# Side-chain chemistry in a minibinder for a helix-turn-helix protein

The site considered here, on a helix-turn-helix domain-containing protein from Streptosporangiaceae, poses a problem of mixed chemistry. Its strands expose nonpolar side chains, while neighbouring helices and loops present charges of both signs. A 70-residue minibinder must complement both kinds of surface at once.

Target sequence: MATATREKTGRPLRPRMPVPDPEVQPLLTVPEMGLIFGMSRASAYKAAHSDDIPTIRVGKLIMIPTAKLRELLGLS

Starting binder: DPEPEDADEMSLEELLRQFIRFARREPREFRRHFPLFRRFILRRARRHFDGISRAQFARLMRILERLAAQ

The two are predicted to dock like this:
């Protein structure tokens, strides 16, 4: 998913972030997971409901264990 | 089907109360993940602390810690 990067058209790229150190940030929010994958907030919530992303549900909150996400991505 | 909520858009008090409700409904899953939850809450409090007093924050955190120890 690394390359939702800008075309030569000048259209703004989605903001990105690296997967943080699990010691610094042990859980991610869904919008943060979206920044990591370069997807919209809406797409991130859709992905978070799939079986592809490790999540913990805390009532209405969906949170992603950073260490499990790093493991899924083979990081890096 | 209720919409998921973003932790960064909740007040800090509501976030803590969400975790307390979860701890009561699913105590084993809460205890299993409490070290992660505690660090998440503390990081969030460092980034943006509003809507409750420091004393009330400490009281809600102590409730969570007590529930995690059961």

All structures and effects described below are computed predictions, plausible but unverified by measurement.

Initially, the binder's first two helices lie against target L27, I56, V58 and M63, and its acidic N-terminal loop reaches target R41 and K60. Each mutant is made from, and compared with, the incumbent, the best design so far. Mutated positions always belong to the binder.

## 1. F19->K/F37->Q

Introduced into the binder, F19->K/F37->Q gives a predicted affinity that is severely compromised. In the incumbent, F19 covers target V58 and M63, and F37 covers L27, I56 and V58. The mutant has no reliable pose. Polar side chains presumably suit this hydrophobic patch poorly, although the two mutations cannot be judged separately.

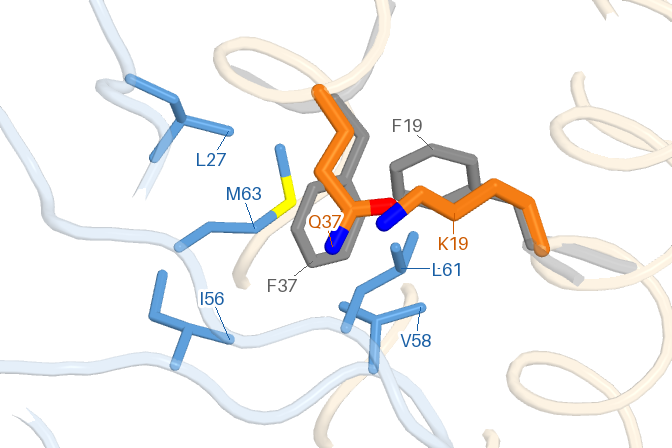
F37->Q/F19->K laid onto the earlier pose near target L27, I56, V58, L61 and M63, with old side chains gray, new ones orange and target residues blue. In every panel, a dashed line is a polar contact in that particular model; the text goes by what most predictions agree on, which may be fewer bonds.

## 2. E9->D/Q18->L/F22->H

For E9->D/Q18->L/F22->H, the modelled consequence is improved binding. Binder D9 retains the salt bridge to target R41, and H22 retains the contact with V58. Whereas Q18 only grazes the target, L18 rests on V58 and L61; binder A7 also replaces M10 against L61. The added nonpolar packing is a plausible cause, though no mutation is isolated. All three pass into the new incumbent.

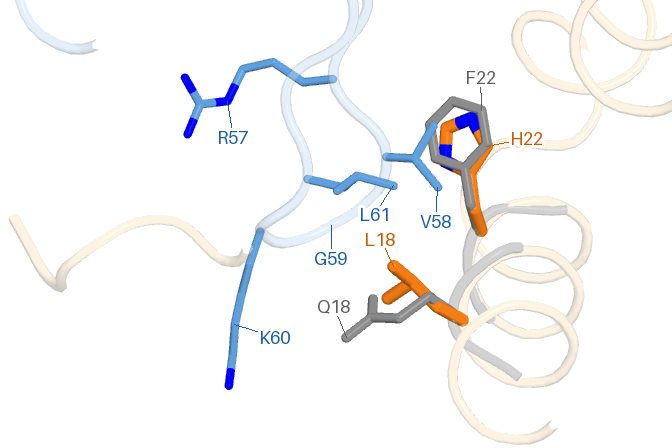
Q18->L/F22->H beside target V58, G59, K60 and L61.

## 3. R43->K

R43->K likely makes the binder looser than the incumbent. Arginine lies against target Q25 and hydrogen-bonds to it, whereas lysine bonds to the backbone of V24. Since the charge is unchanged, the reach and shape of the guanidinium group probably matter.

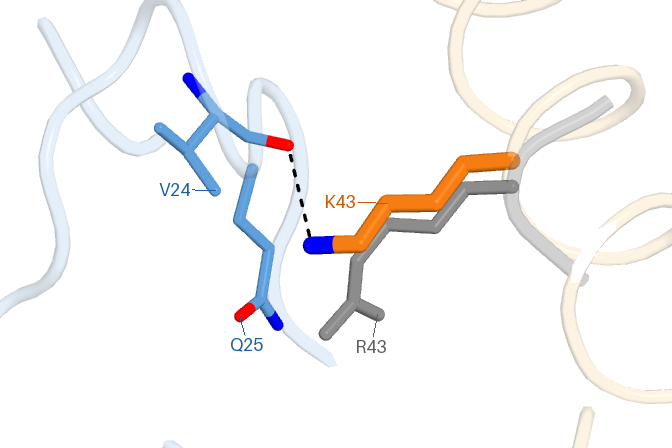
R43->K with target V24 and Q25.

## 4. H33->Q

Binding with H33->Q is predicted to worsen. Both side chains meet target I56, and binder L36 even gains contact with P26, so the contacts do not explain the loss. A flat ring may simply cover isoleucine better than a flexible amide.

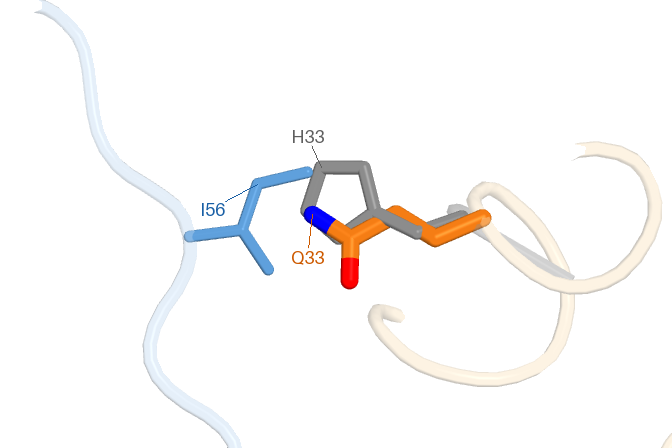
H33->Q next to target I56.

## 5. D6->S/A7->V/L15->K

The predicted status of D6->S/A7->V/L15->K is a greatly diminished affinity. Serine stays on target P31 but cannot keep the salt bridge to R41. V7 gives up alanine's packing on L61, and K15 loses leucine's marginal contact with that residue. Binder L18 also leaves V58 and L61, and new contacts elsewhere apparently fail to compensate.

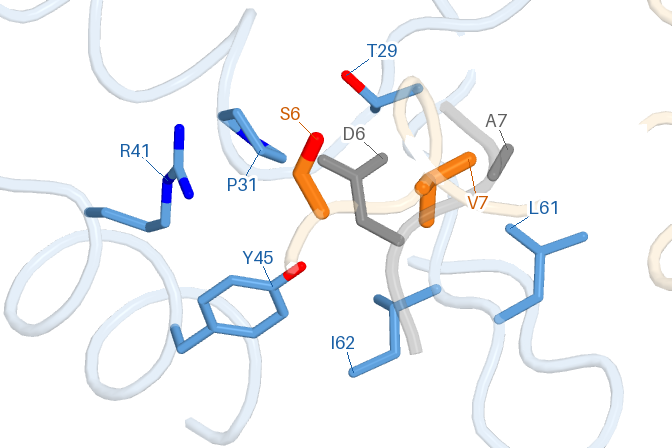
D6->S/A7->V among target T29, P31, R41, Y45 and L61.

## 6. H22->I

Placed in the incumbent, H22->I yields a much weaker computed affinity. Isoleucine keeps target V58 and adds L61, but binder L18 and F19 both lose V58, and A7 loses L61. Despite a new hydrogen bond from binder D8 to target T29, the branched side chain seems to disturb packing that a planar ring permits.

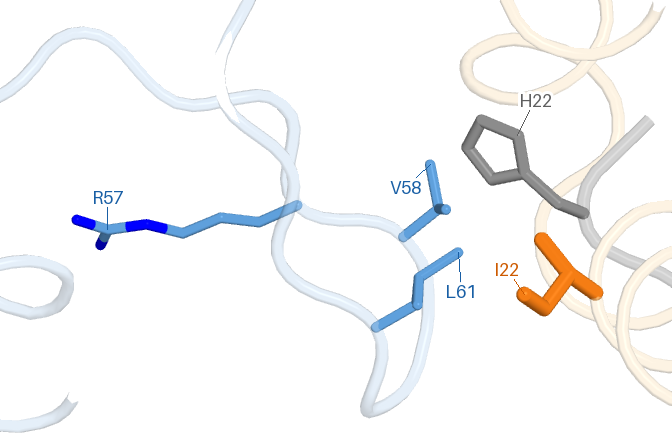
H22->I with target R57, V58 and L61.

## 7. A7->L

The predicted consequence of A7->L is that binding worsens sharply. Leucine extends alanine's contact with target L61 to T29 and M63. However, binder D6 leaves P31 and D9 loses its salt bridge to R41, suggesting that the added bulk pushes the acidic loop out of position.

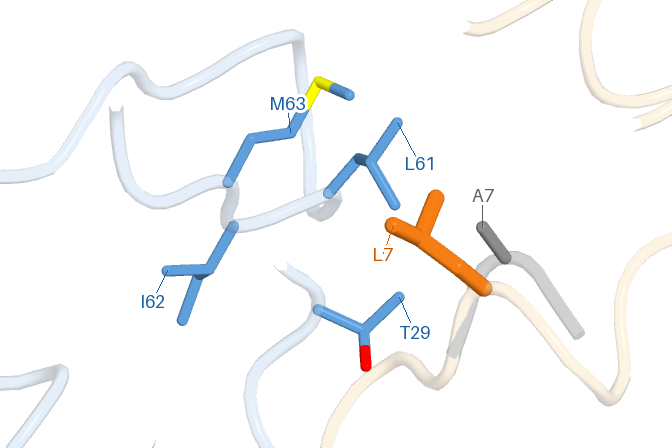
A7->L against target T29, L61 and M63.

## 8. R43->H

R43->H probably produces a looser binder than the incumbent. The shorter, largely neutral histidine loses target Q25 and only brushes V24, while the bridge from binder D6 to target R41 also disappears. Like lysine, it appears unable to reproduce arginine's contacts.

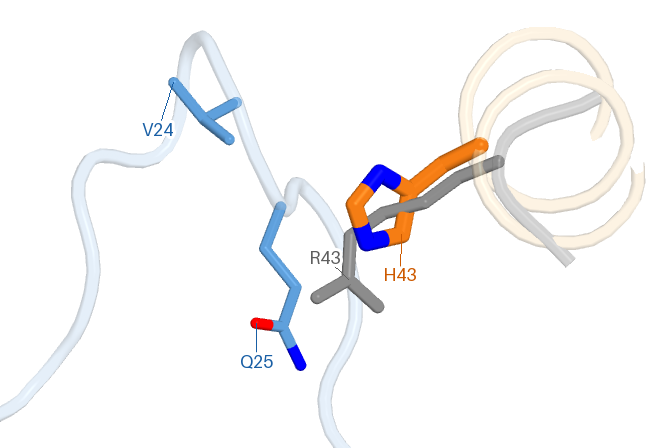
R43->H near target V24 and Q25.

## 9. L15->E/F19->Y/F40->L

Modelled binding with L15->E/F19->Y/F40->L deteriorates greatly, and no dependable pose emerges. The mutations put a charge near target L61, add a hydroxyl to the ring covering V58 and M63, and remove the ring covering L27 and M63. Any of these could disrupt the nonpolar core.

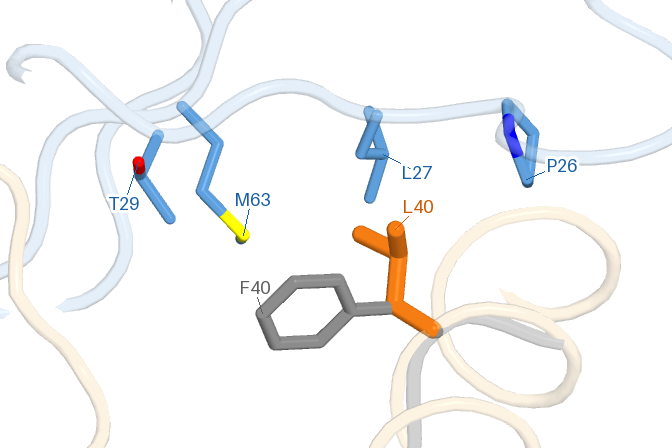
F40->L laid onto the earlier pose, with target P26, L27, T29 and M63.

## 10. L18->D/H22->Y/F40->H

The status of L18->D/H22->Y/F40->H is a predicted affinity far below the incumbent's. The model cannot place this mutant with confidence. Aspartate replaces a leucine lying on target V58 and L61, tyrosine enlarges the ring beside V58, and histidine brings polarity to L27 and M63. The cost of burying polar groups is a reasonable, unproven explanation.

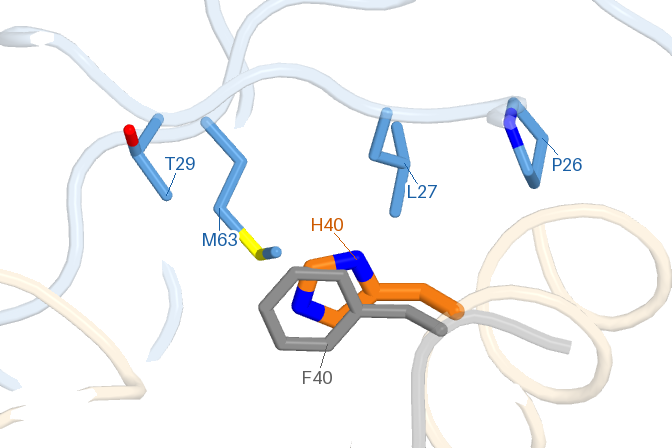
F40->H with target P26, L27, T29 and M63.

## 11. L36->Y

Introducing L36->Y gives an improved predicted affinity. Leucine touches target L27, whereas tyrosine spans both P26 and L27. Binder F19 gains L61, F40 gains T29, and R43 forms a salt bridge with E32. These gains seem to outweigh the loss of binder A7's packing on L61 and of the bridges from D6 to target R41 and from R39 to target E23. This mutant becomes the incumbent.

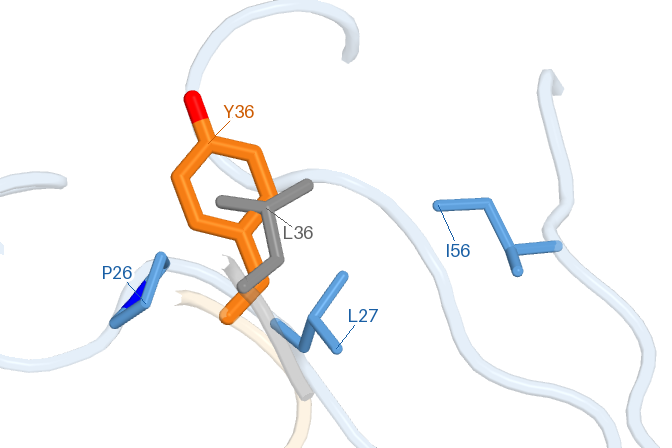
L36->Y beside target P26, L27 and I56.

## 12. D6->Y/F40->H

For D6->Y/F40->H, the computed consequence is far poorer binding, with no trustworthy pose. A bulky ring replaces the aspartate on target P31, and a smaller, polar ring replaces the phenylalanine on L27, T29 and M63. Both mutants containing H40 fare badly, but each carries other mutations.

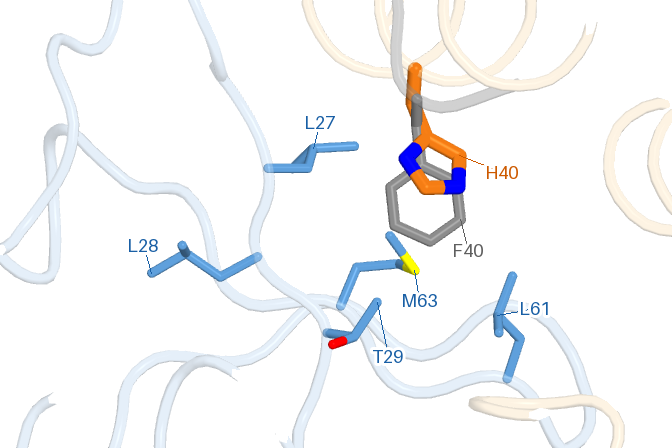
F40->H among target L27, T29, L61 and M63.

## 13. E5->D/D6->E/F19->M

E5->D/D6->E/F19->M likely makes a much looser binder than the incumbent. The pose shifts: position 5 leaves target K60, position 6 moves from P31 to Y45 and L61, and binder D9 loses R41. Of phenylalanine's partners V58, L61 and M63, methionine keeps only V58. Conserving charge and hydrophobicity thus seems insufficient when side-chain shapes change.

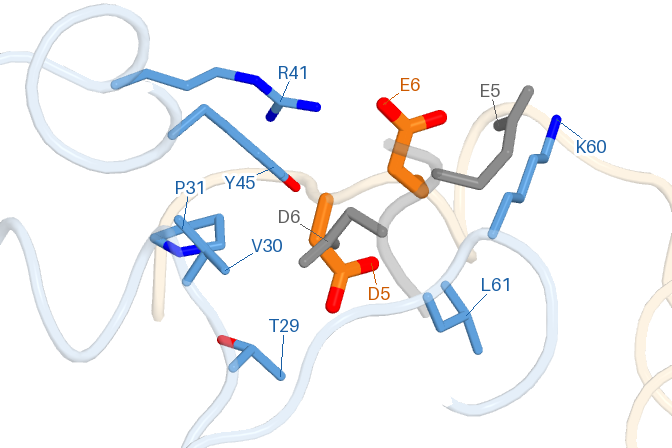
D6->E/E5->D near target P31, R41, Y45, K60 and L61.

## 14. D6->Y/F40->Y/R47->N

Binding with D6->Y/F40->Y/R47->N is expected to worsen greatly. In a shifted pose, Y6 trades target P31 for R41 and Y45, Y40 trades L27 for L61, and N47 loses arginine's faint contacts with T29 and E32. Binder F19 also leaves M63, and R43 leaves Q25. The larger rings may force this rearrangement, but individual effects are unresolved.

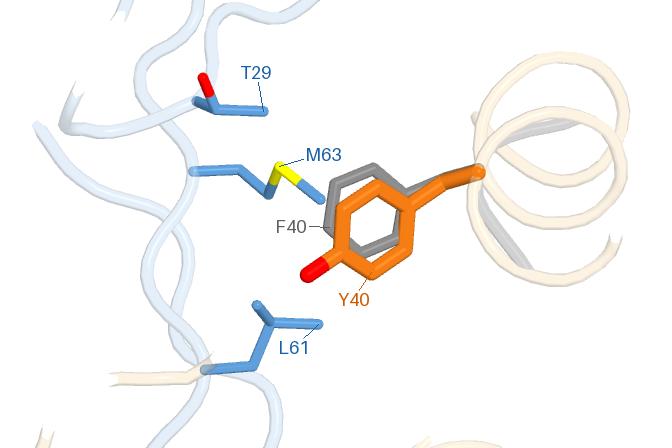
F40->Y with target T29, L61 and M63, the old binder laid onto the new pose.

## 15. E3->W

The modelled status of E3->W is a steep fall in affinity. Glutamate has no stable partner here, whereas tryptophan lies on target Y45, K46 and H49. Binder D6 regains R41 and A7 regains L61, but R43 loses its bridge to E32. The contacts scarcely account for so large a decline; removing an acid near a basic surface may contribute.

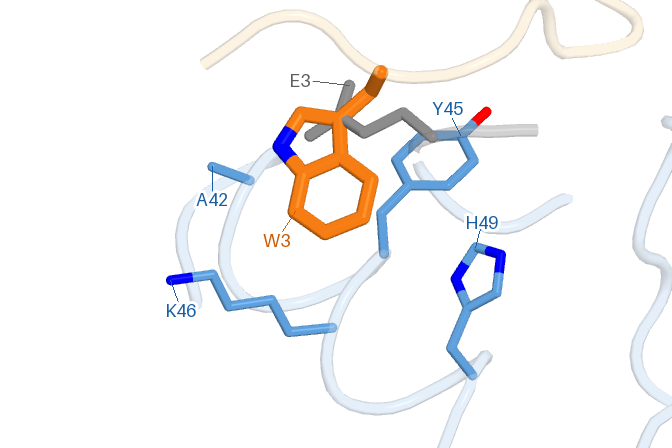
E3->W against target A42, Y45, K46 and H49.

## 16. Y36->A/R39->A

Built into the incumbent, Y36->A/R39->A gives a higher predicted affinity. A36 still touches target P26 and L27, so those contacts need no ring. A39 keeps P26 but gives up arginine's hydrogen bond to the E23 backbone, and binder D6 recovers its bridge to R41. Small, helix-favoring residues may let the helix seat more comfortably. Both mutations enter the new incumbent.

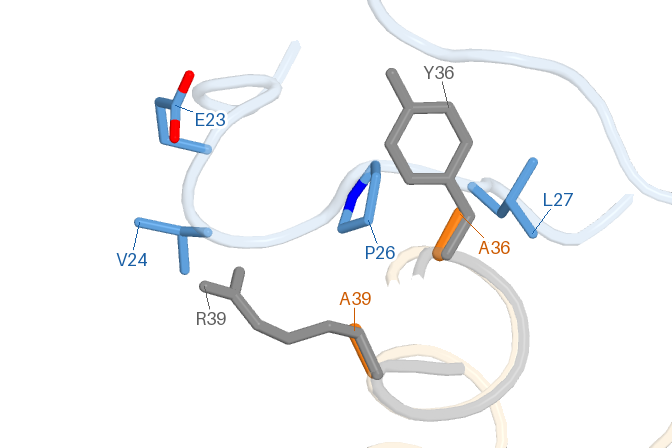
Y36->A/R39->A with target E23, V24, P26 and L27.

## 17. A7->F/L15->Y

The predicted consequence of A7->F/L15->Y is weaker binding. Both original residues merely graze target L61; now F7 rests on T29 and Y15 on L61. The pose shifts, binder E3 and E5 leave K60, and E5 loses a hydrogen bond to H49. Binder D6 approaches the like-charged target E32. Added bulk again appears to displace the loop.

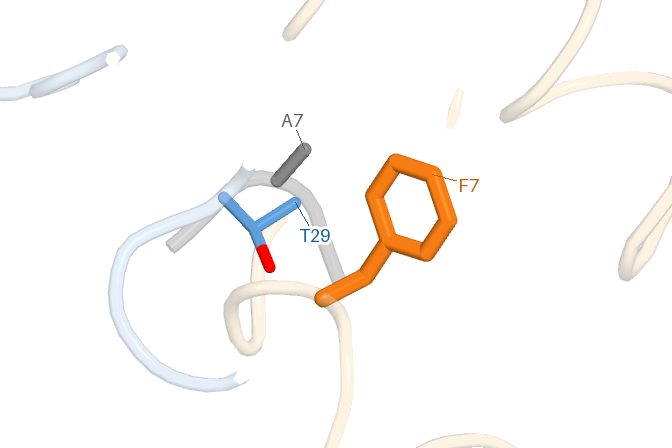
A7->F beside target T29, the old binder laid onto the new pose.

## The resulting design and what the target wants

The best design overall is mutant 16, which differs from the start by E9->D/Q18->L/F22->H/L36->A/R39->A. It has a confidently modelled interface and is predicted to bind far better than the starting binder.

Final binder: DPEPEDADDMSLEELLRLFIRHARREPREFRRHFPAFRAFILRRARRHFDGISRAQFARLMRILERLAAQ

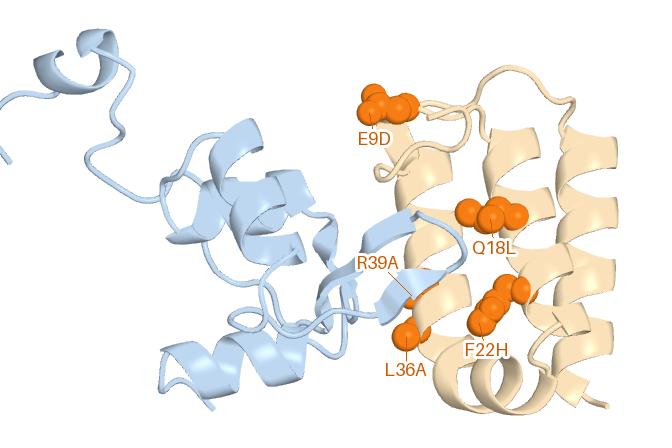
The whole final complex, with the target pale blue, the binder pale orange and side chains that differ from the start as orange spheres.

The predictions favor a nonpolar core of binder L18, F19, F37 and F40 over target L27, V58, L61 and M63. Every mutant altering one of these phenylalanines fares much worse, though always with other mutations present. At the rim, histidine is preferred to isoleucine at position 22, beside target V58, and to glutamine at 33, beside I56. Paired alanines at 36 and 39 suffice against P26 and L27, while position 43 favors arginine, which reaches Q25 and E32.

In the loop, the predictions favor a small residue at position 7 and retained acids: E3 and E5 beside target K60, and D6 and D9 paired with R41. They argue against polar groups in the core and against bulk in the loop, where a new local contact can come at the expense of the surrounding interface.